Substitutions in a nanobody directed at a Brevundimonas FkbM methyltransferase domain protein

Target, a methyltransferase FkbM domain-containing protein from unclassified Brevundimonas: MVKEFIDSDEYRVASEKRLMWGYTQFGELGMLLNRMCLRASPNPVVVDVGARGRERSNSFDLMRRFSWRGVLIEANPSLIPEIRRDFEGLDITLVEGAVSDYEGEADFHIGINDDVSSLNFENAHAWGDTTATIRVVVRRLASILEENNVPSDFGLLSIDLEGEDVRVLNDMIRNSEFRPRWIVIEASNNFLTRSLHQIGVDPLVAAQYEIVGQTVANLILERRA

Starting binder, a nanobody (VHH) of 124 residues: QVQLQESGGGLVQAGGSLRLSCAASGRTSNLYDMGWFRQAPGKEREFVATVYGSSGDTVYADFVKGRFTLSRDNAKNMVYLQMNSLKPEDTAVYYCGAAGMITYSRSARSYTYWGQGTQVTVSS

Folding the sequences together gives this model.
């Protein structure tokens, strides 16, 4: 009775939505805005690598509320329509492609897990034809930024690449003049990171950036003066 | 290496029509979004119309919507801009631009390759 209601999907969705819309929606942005108010105005460009739709976006409110230019980079073609819809009317460049530390092509695996069981001939083509491997163009981050005329001192870099984050950051810092004022990058959950060396960044990153904030999911780095 | 060449410009009276063509040659497999921009003397280059490489969708600037039509022939690596109901304020150099990646962009900053431009002059 009571247990059945508490276990219901309706109760779970409501609880998750409240947590997601509450403090997690503005944790990173709130910390960044506090830093930005105490400093010279940044160059108002955000680069969002591994961009998704509006929800939990580190970039959306910068563009919508503060009129920043956005460069959003997403490799998964199935997310492109949602991003175009969510960011309609904002000053964005949406780049469809994968980002790594090399130029070329690669197999990109789309993480659609169908329960198709498909495994029957008669059901073989149900949603299970995800054939979730496509060929994508791979670019270095710096190449994308140069071709889109992003200033070298742009305001914010946000990276969420599900494991490629540090590699991409290291490549940009080693091999280009791009030095954003702030970086938001995924870190290990549930531990306090006190040194950039703990997440494997290049010494050049650690020399030029310091940790100025941390959320459950991310570190916030600021370029040293 | 990619080269873009515009043609079809000229002098026309207000209310008239012109058709611009853009031919792409060279390493055209690296081209994705292709479109048209224009620049009047003393003004910045402004977006006119583009076709996105991934979807084939066309997008138009508000000031030309309903008057201009963009089309693309992938087999010939050609992009065309049919301009109808021309006005004196359409007078400009028209540039063909192409992106080296799929950008979904209306900004000239996202276009890597450019033609030399073709003059369109609309007399009153």
């Amino acid at each position: 009775m009571v247990k059945e209601f508490i276990d219901s999907d309706e109760y779970r969705v409501a609880s998750e939505k409240r947590l997601m819309w509450g403090y997690t929606q503005f944790g990173e942005l709130g910390m960044l805005l506090n830093r930005m108010c105490l400093r010279a105005s940044p160059n108002p460009v955000v680069v969002d690598v591994g961009a998704r739709g509006r929800e939990r976006s580190n970039s959306f409110d910068l563009m919508r509320r503060f009129s920043w230019r956005g460069v959003l980079i997403e490799a998964n073609p199935s997310l492109i329509p949602e991003i175009r819809r969510d960011f309609e009317g904002l000053d964005i460049t949406l780049v469809e492609g994968a980002v790594s530390d090399y130029e070329g092509e690669a197999d990109f695996h789309i993480g659609i897990n169908d329960d198709v069981s498909s495994l029957n001939f008669e059901n073989a083509h149900a949603w299970g034809d995800t054939t979730a491997t496509i060929r994508v163009v791979v670019r270095r981050l710096a190449s994308i930024l140069e071709e889109n005329n992003v200033p070298s001192d742009f305001g914010l870099l946000s990276i969420d690449l599900e494991g490629e984050d540090v590699r991409v950051l290291n490549d940009m810092i080693r091999n280009s003049e791009f030095r954003p004022r702030w970086i938001v990058i995924e870190a290990s959950n549930n531990f306090l990171t006190r040194s950039l060396h703990q997440i494997g960044v290049d010494p050049l990153v650690a020399a030029q950036y310091e940790i100025v904030g941390q959320t459950v999911a991310n570190l916030i780095l600021e370029r040293r003066a | 290496q990619v080269q873009l060449q515009e043609s079809g410009g000229g002098l026309v009276q207000a209310g008239g029509s012109l058709r611009l063509s853009c031919a792409a040659s060279g390493r055209t497999s690296n081209l994705y979004d292709m479109g048209w921009f224009r620049q009047a003397p003393g003004k910045e280059r402004e977006f006119v119309a583009t076709v996105y490489g991934s979807s084939g969708d066309t997008v138009y600037a508000d000031f030309v919507k309903g008057r201009f039509t963009l089309s693309r022939d992938n087999a010939k690596n050609m992009v065309y801009l049919q301009m109808n109901s021309l006005k004196p304020e359409d007078t400009a150099v028209y540039y063909c631009g192409a992106a080296g990646m799929i950008t979904y962009s209306r900004s000239a900053r996202s276009y890597t390759y450019w033609g030399q431009g073709t003059q369109v002059t609309v007399s009153s």

The site centres on a target strand running from Thr93 to Glu96, with Ile80, Arg84, Ile144, Glu147 and Asn148 contributed by helices. The binder's CDR3 lies against the strand, while its CDR2 meets target Arg84. Residues are numbered sequentially along each chain, not by an antibody scheme.

All structures and effects described here come from computation, and none has been measured by experiment. Each candidate is made from, and compared with, the parent sequence, meaning the best design up to that point.

1. The substitution S54N changes a CDR2 serine that only grazes target Glu96. How should this candidate be ranked against the parent sequence in binding the target? Prediction: Below the parent, which is kept. The candidate cannot be placed reliably on the target. Asparagine is larger than serine and may fit poorly here, but so faint an original contact does little to explain the result.

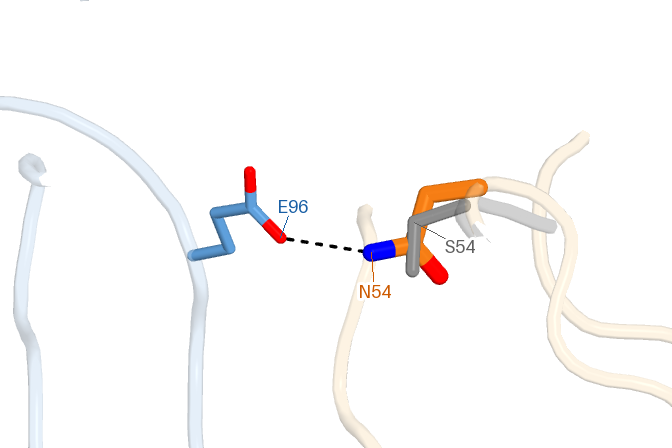
S54N beside target Glu96, with the old side chain gray, the new one orange and target residues blue, as in all the close-ups. Only one of the repeated predictions is pictured each time, with dashes for its possible hydrogen bonds; only those that persist from model to model count as bonds in the text.

2. G100R and M101I are made together in CDR3. Gly100 lightly brushes target Arg139 and Glu147, and Met101 rests against target Val95, Ile144 and Glu147. In which direction, if any, does binding change? Prediction: Downward; modelled binding deteriorates, and neither substitution is retained. No dependable bound arrangement emerges. Arginine may be too bulky for the glycine's place, or the branched isoleucine may lack methionine's flexible reach, but the two effects cannot be separated.

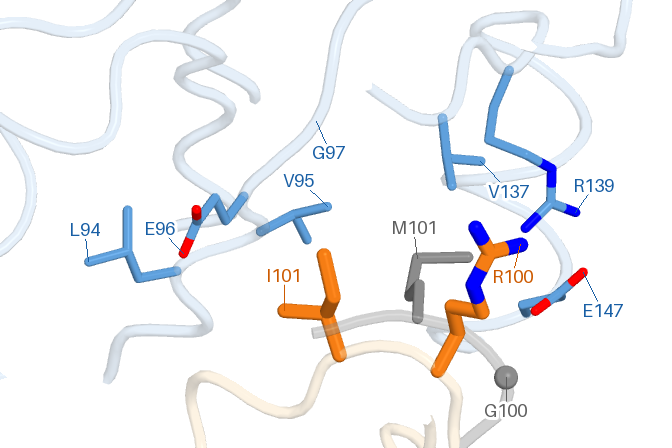
G100R and M101I laid onto the parent's pose, with target Leu94, Val95, Glu96, Val137, Arg139 and Glu147.

3. This candidate combines T103I and Y104S in CDR3. Thr103 contacts target Thr93 and shares a backbone hydrogen bond with target Leu94. Tyr104 lies against target Ile80, Arg84 and Leu94 and hydrogen-bonds to Glu96. Is binding lower or higher after these substitutions? Prediction: Lower, so the parent sequence stands. The binder's position on the target becomes uncertain. Removing the aromatic ring is a plausible cause, although a double substitution cannot establish that.

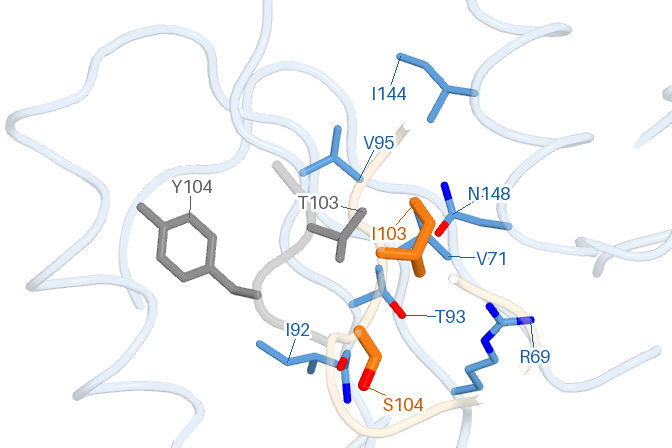
T103I and Y104S laid onto the parent's pose, with target Arg69, Thr93, Val95, Ile144 and Asn148.

4. Y52W replaces a CDR2 tyrosine that leans on target Arg84. Is it true that this would leave binding unaffected? Prediction: No, binding would be expected to drop, and tyrosine stays. The modelled complex is too uncertain to assign contacts to Trp52. Either aromatic residue can stack against an arginine, so the difficulty may lie in the larger size or different shape of the indole.

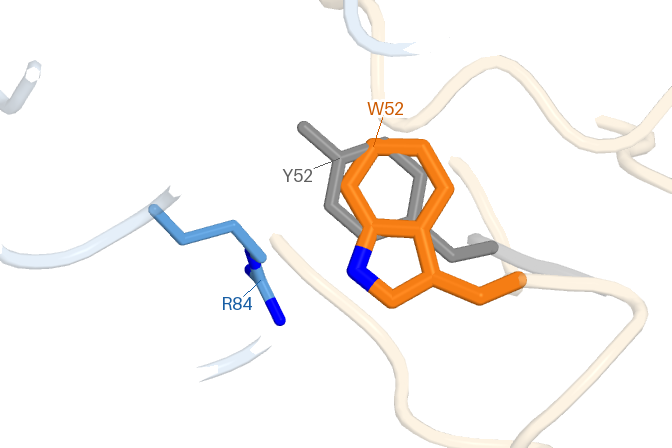
Y52W beside target Arg84.

5. Y104S is now made alone, at the CDR3 tyrosine that contacts target Ile80, Arg84 and Leu94 and hydrogen-bonds to Glu96. Does the candidate lose affinity for the target? Prediction: Yes, computed affinity is lost, and the candidate is set aside. Again there is no trustworthy placement. Serine keeps a hydroxyl but is probably too short to cover this patch or reach the glutamate. This substitution could be enough to account for candidate 3, leaving the effect of T103I unknown.

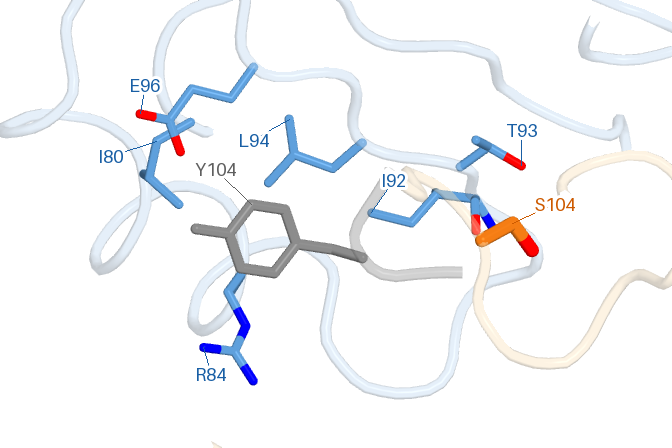
Y104S laid onto the parent's pose, with target Ile80, Arg84, Leu94 and Glu96.

6. S54T adds a methyl group to the CDR2 serine at the fringe of target Glu96. Is it an upgrade? Prediction: No, a downgrade, and serine is retained. The model does not settle on a convincing complex. Threonine preserves the hydroxyl, so that group alone seems insufficient. Both threonine and asparagine are bulkier than serine, which suggests limited room or a sensitive loop shape, though the contacts show neither directly.

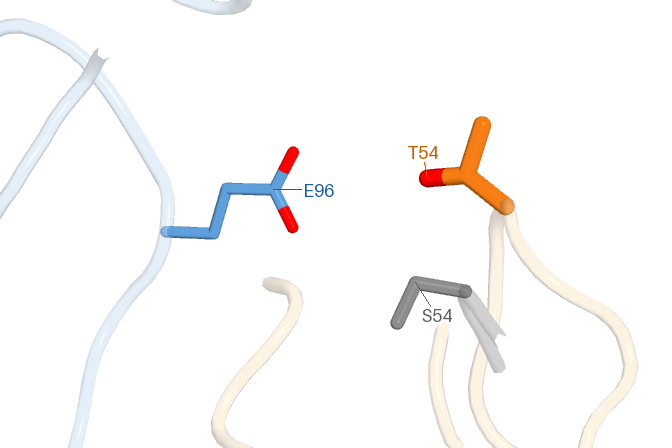
S54T beside target Glu96.

7. T112R alters a CDR3 threonine that scarcely reaches target Glu147. Where should this candidate rank against the parent sequence? Prediction: Above it, and the candidate becomes the new parent. Arg112 lies against target Glu147 and forms a salt bridge with it, while binder Ser105 gains a contact with target Thr93. The arginine also comes close to the like charge of target Arg139. The benefit of a long, positive side chain reaching the glutamate apparently outweighs that repulsion.

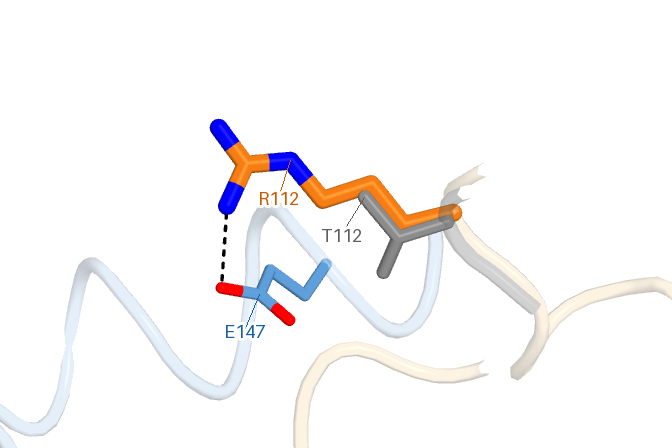
T112R beside target Glu147.

8. G100S gives a side chain to CDR3 Gly100, whose backbone hydrogen-bonds to target Arg139 in the present parent. Which way, if at all, does binding move? Prediction: Downward; binding is computed to weaken, so glycine stays. Ser100 keeps the backbone bond and adds a hydrogen bond to target Glu147, so the contacts do not explain the decline. The loop may need a backbone conformation that glycine adopts more easily. An added hydrogen bond does not guarantee a better design.

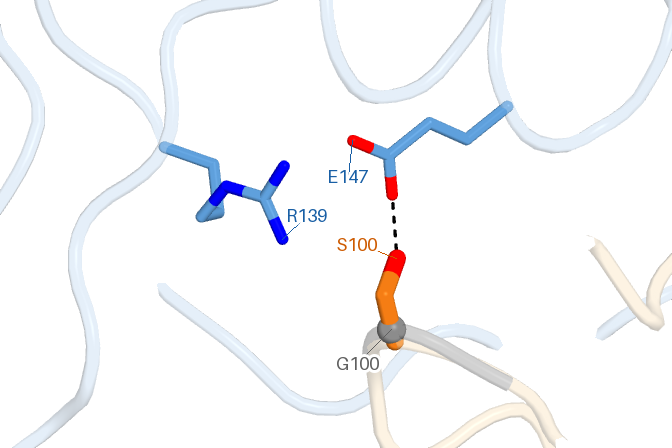
G100S with target Arg139 and Glu147.

9. G100K puts lysine at the same CDR3 position, where the glycine backbone bonds to target Arg139. Is binding lower or higher afterward? Prediction: Much lower, and the parent sequence is unchanged. No credible binding arrangement is found. Lysine could in principle pair with nearby target Glu147, but serine, lysine and the earlier arginine-containing candidate all fare worse than their parents. The simplest inference is that this position suits a residue with no side chain.

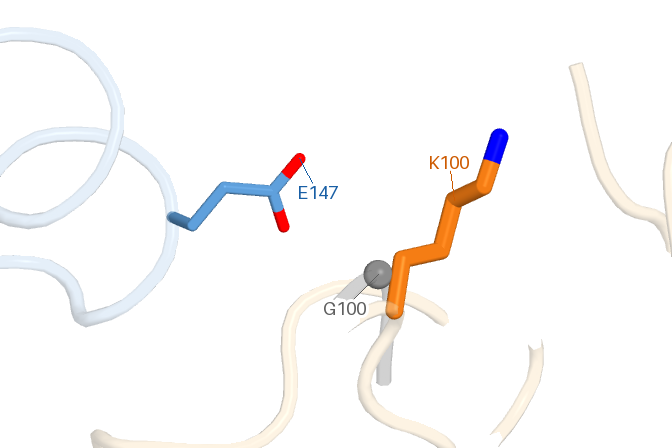
G100K beside target Glu147.

10. T103V exchanges a hydroxyl for a methyl in CDR3, where Thr103 touches target Thr93 and pairs through its backbone with target Leu94. Would binding be unaffected? Prediction: No, binding would be expected to rise, and the substitution is carried forward. Val103 contacts both Thr93 and Val95 of the target, although its backbone bond to Leu94 is no longer seen. In this parent, a nonpolar side chain of similar shape may sit better against the strand.

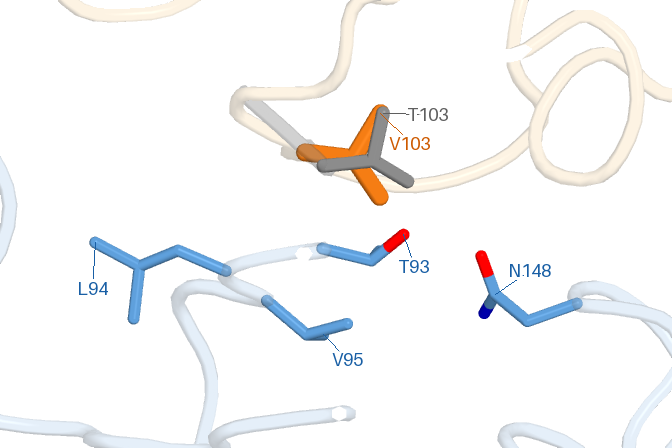
T103V with target Thr93, Leu94, Val95 and Asn148.

11. L31I is paired with the reversal V103T. Leu31 in CDR1 has no persistent contact with the target, while Val103 in CDR3 rests on target Thr93 and Val95. Does this candidate lose affinity? Prediction: Yes, modelled affinity falls, and both substitutions are dropped. Ile31 likewise makes no lasting contact, Thr103 retains only target Thr93, and binder Tyr52 loses its packing against target Arg84. Losing the Val95 contact fits the result for candidate 10, but an indirect effect of L31I cannot be excluded.

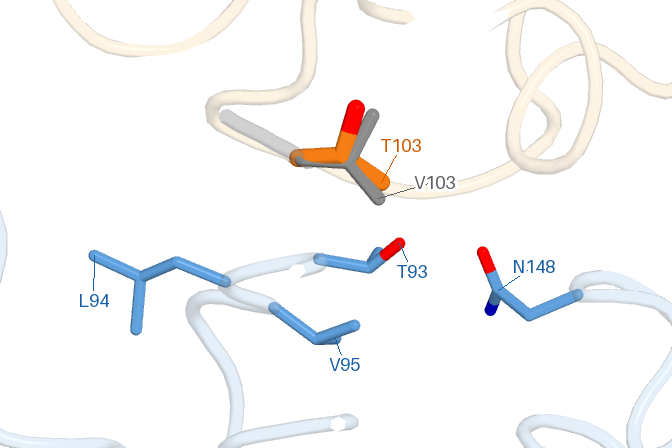
V103T with target Thr93, Leu94, Val95 and Asn148.

12. R112T restores the original CDR3 threonine in place of the arginine that forms a salt bridge with target Glu147 and sits near target Arg139. Is this an upgrade? Prediction: No, a downgrade, so arginine remains in the parent. Thr112 makes only glancing contact with the glutamate. The reversal removes the like-charge pairing but also the salt bridge, supporting the inference that reaching Glu147 matters more.

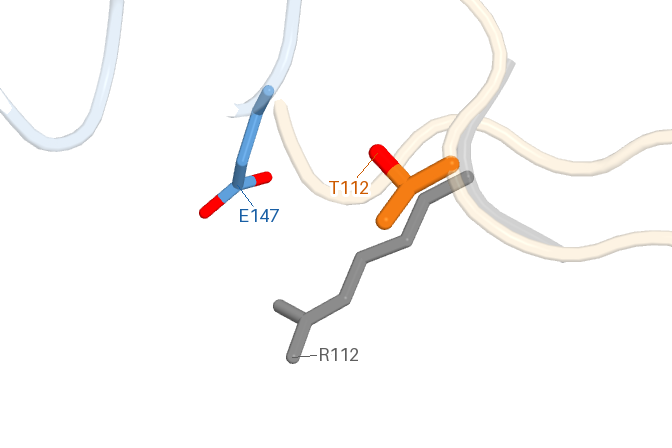
R112T beside target Glu147.

13. R112K substitutes lysine for that same CDR3 arginine, which pairs with target Glu147 and lies close to target Arg139. How should the candidate be ranked against the parent sequence? Prediction: Above the parent, which it replaces. Lys112 keeps both the packing and the salt bridge with Glu147, and the close approach to Arg139 disappears. Its compact charged group probably meets the glutamate with less repulsion than arginine's broad guanidinium does.

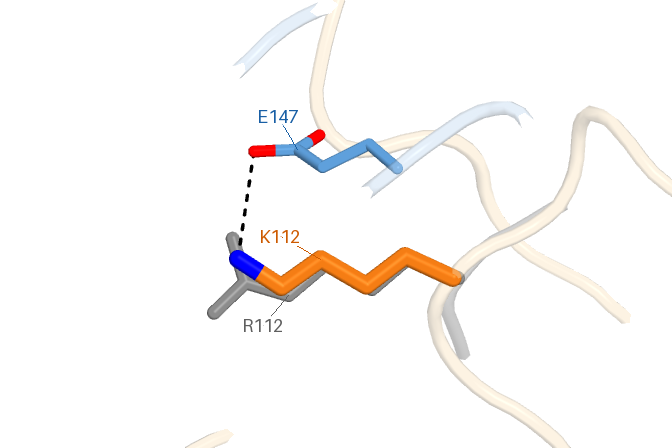
R112K beside target Glu147.

14. Y104M changes the CDR3 tyrosine that covers target Ile80, Arg84 and Leu94 and hydrogen-bonds to Glu96. In this parent, its backbone also bonds to that of Leu94. What is the direction of any change in binding? Prediction: Sharply downward; computed binding deteriorates greatly, and tyrosine is kept. The candidate has no well-defined position on the target. Methionine is hydrophobic but lacks the flat ring and the hydroxyl. Together with Y104S, this suggests that neither a flexible nonpolar chain nor a short polar one can stand in for tyrosine.

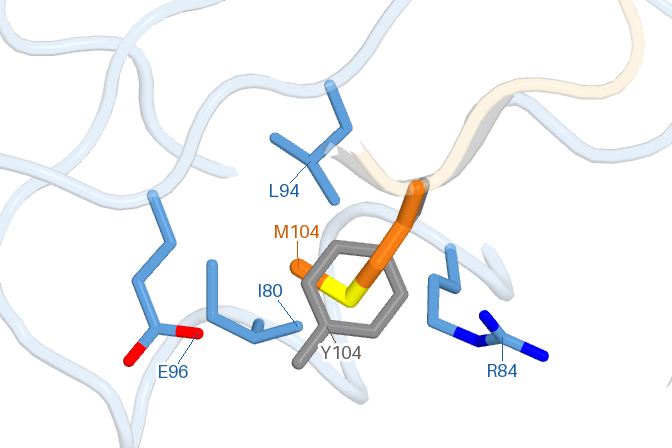
Y104M with target Ile80, Arg84, Leu94 and Glu96.

15. I102V and V103T are made together in CDR3. Ile102 lies against target Glu96 and shares a backbone hydrogen bond with it, while Val103 in this parent contacts target Val95. Is binding lower or higher after the pair? Prediction: Higher, and both are carried forward. Val102 preserves the interactions with Glu96, and Thr103 contacts target Thr93 and regains the backbone bond to Leu94. Binder Tyr104 gives up its own backbone bond to Leu94, and binder Ser105 loses its packing and hydrogen bond with Thr93. Since valine was preferred at 103 in an earlier parent, the best choice there may depend on its neighbours, or I102V may outweigh a cost of V103T. Neither is tested alone in this parent, and the contacts do not decide the matter.

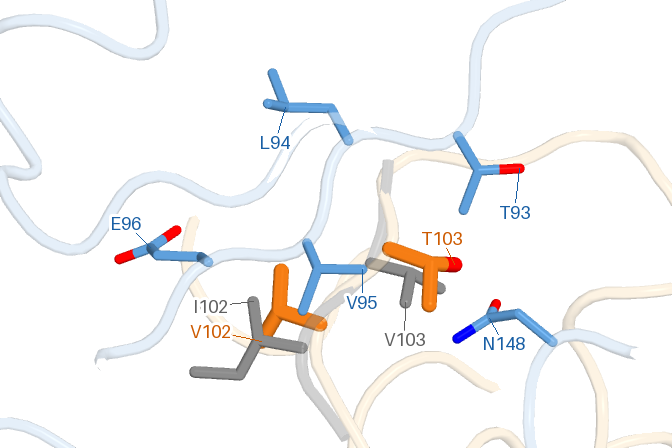
I102V and V103T with target Thr93, Leu94, Val95, Glu96 and Asn148.

Candidate 15 is the best design overall. It differs from the start only by I102V and T112K, yet it is predicted to bind far better, and its interface is modelled with confidence.

Final sequence: QVQLQESGGGLVQAGGSLRLSCAASGRTSNLYDMGWFRQAPGKEREFVATVYGSSGDTVYADFVKGRFTLSRDNAKNMVYLQMNSLKPEDTAVYYCGAAGMVTYSRSARSYKYWGQGTQVTVSS

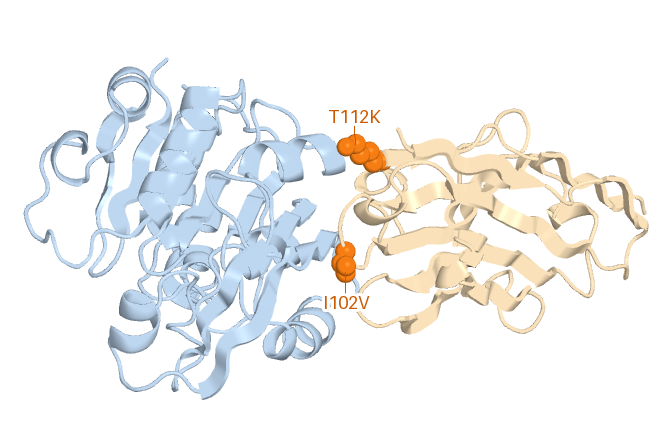
The whole final complex, with the target pale blue, the binder pale orange and the side chains changed by I102V and T112K as orange spheres.

The predictions favor a binder whose CDR3 backbone, at positions 102 and 103, pairs with target Glu96 and Leu94. Small branched side chains suit this stretch: valine followed by threonine does best, although valine is preferred at 103 beside Ile102. On either side, the favored design keeps Met101 against target Val95, Ile144 and Glu147, and Tyr104 over target Ile80, Arg84 and Leu94 with a hydrogen bond to Glu96. Position 112 does best with a positive side chain that reaches target Glu147 while staying clear of Arg139, with lysine ahead of arginine and arginine ahead of threonine.

Polar contacts complete the modelled interface. Binder Ser54 hydrogen-bonds to target Glu96, the backbone of binder Gly100 to target Arg139, and binder Ser110 to target Thr93 and Asn148. Binder Asp57 and Arg109 form salt bridges with target Arg84 and Asp91 respectively, though these two positions, like 110, are untested. The predictions argue against adding a side chain at binder position 100, enlarging Ser54, exchanging Tyr52 for tryptophan, or giving up the tyrosine at 104.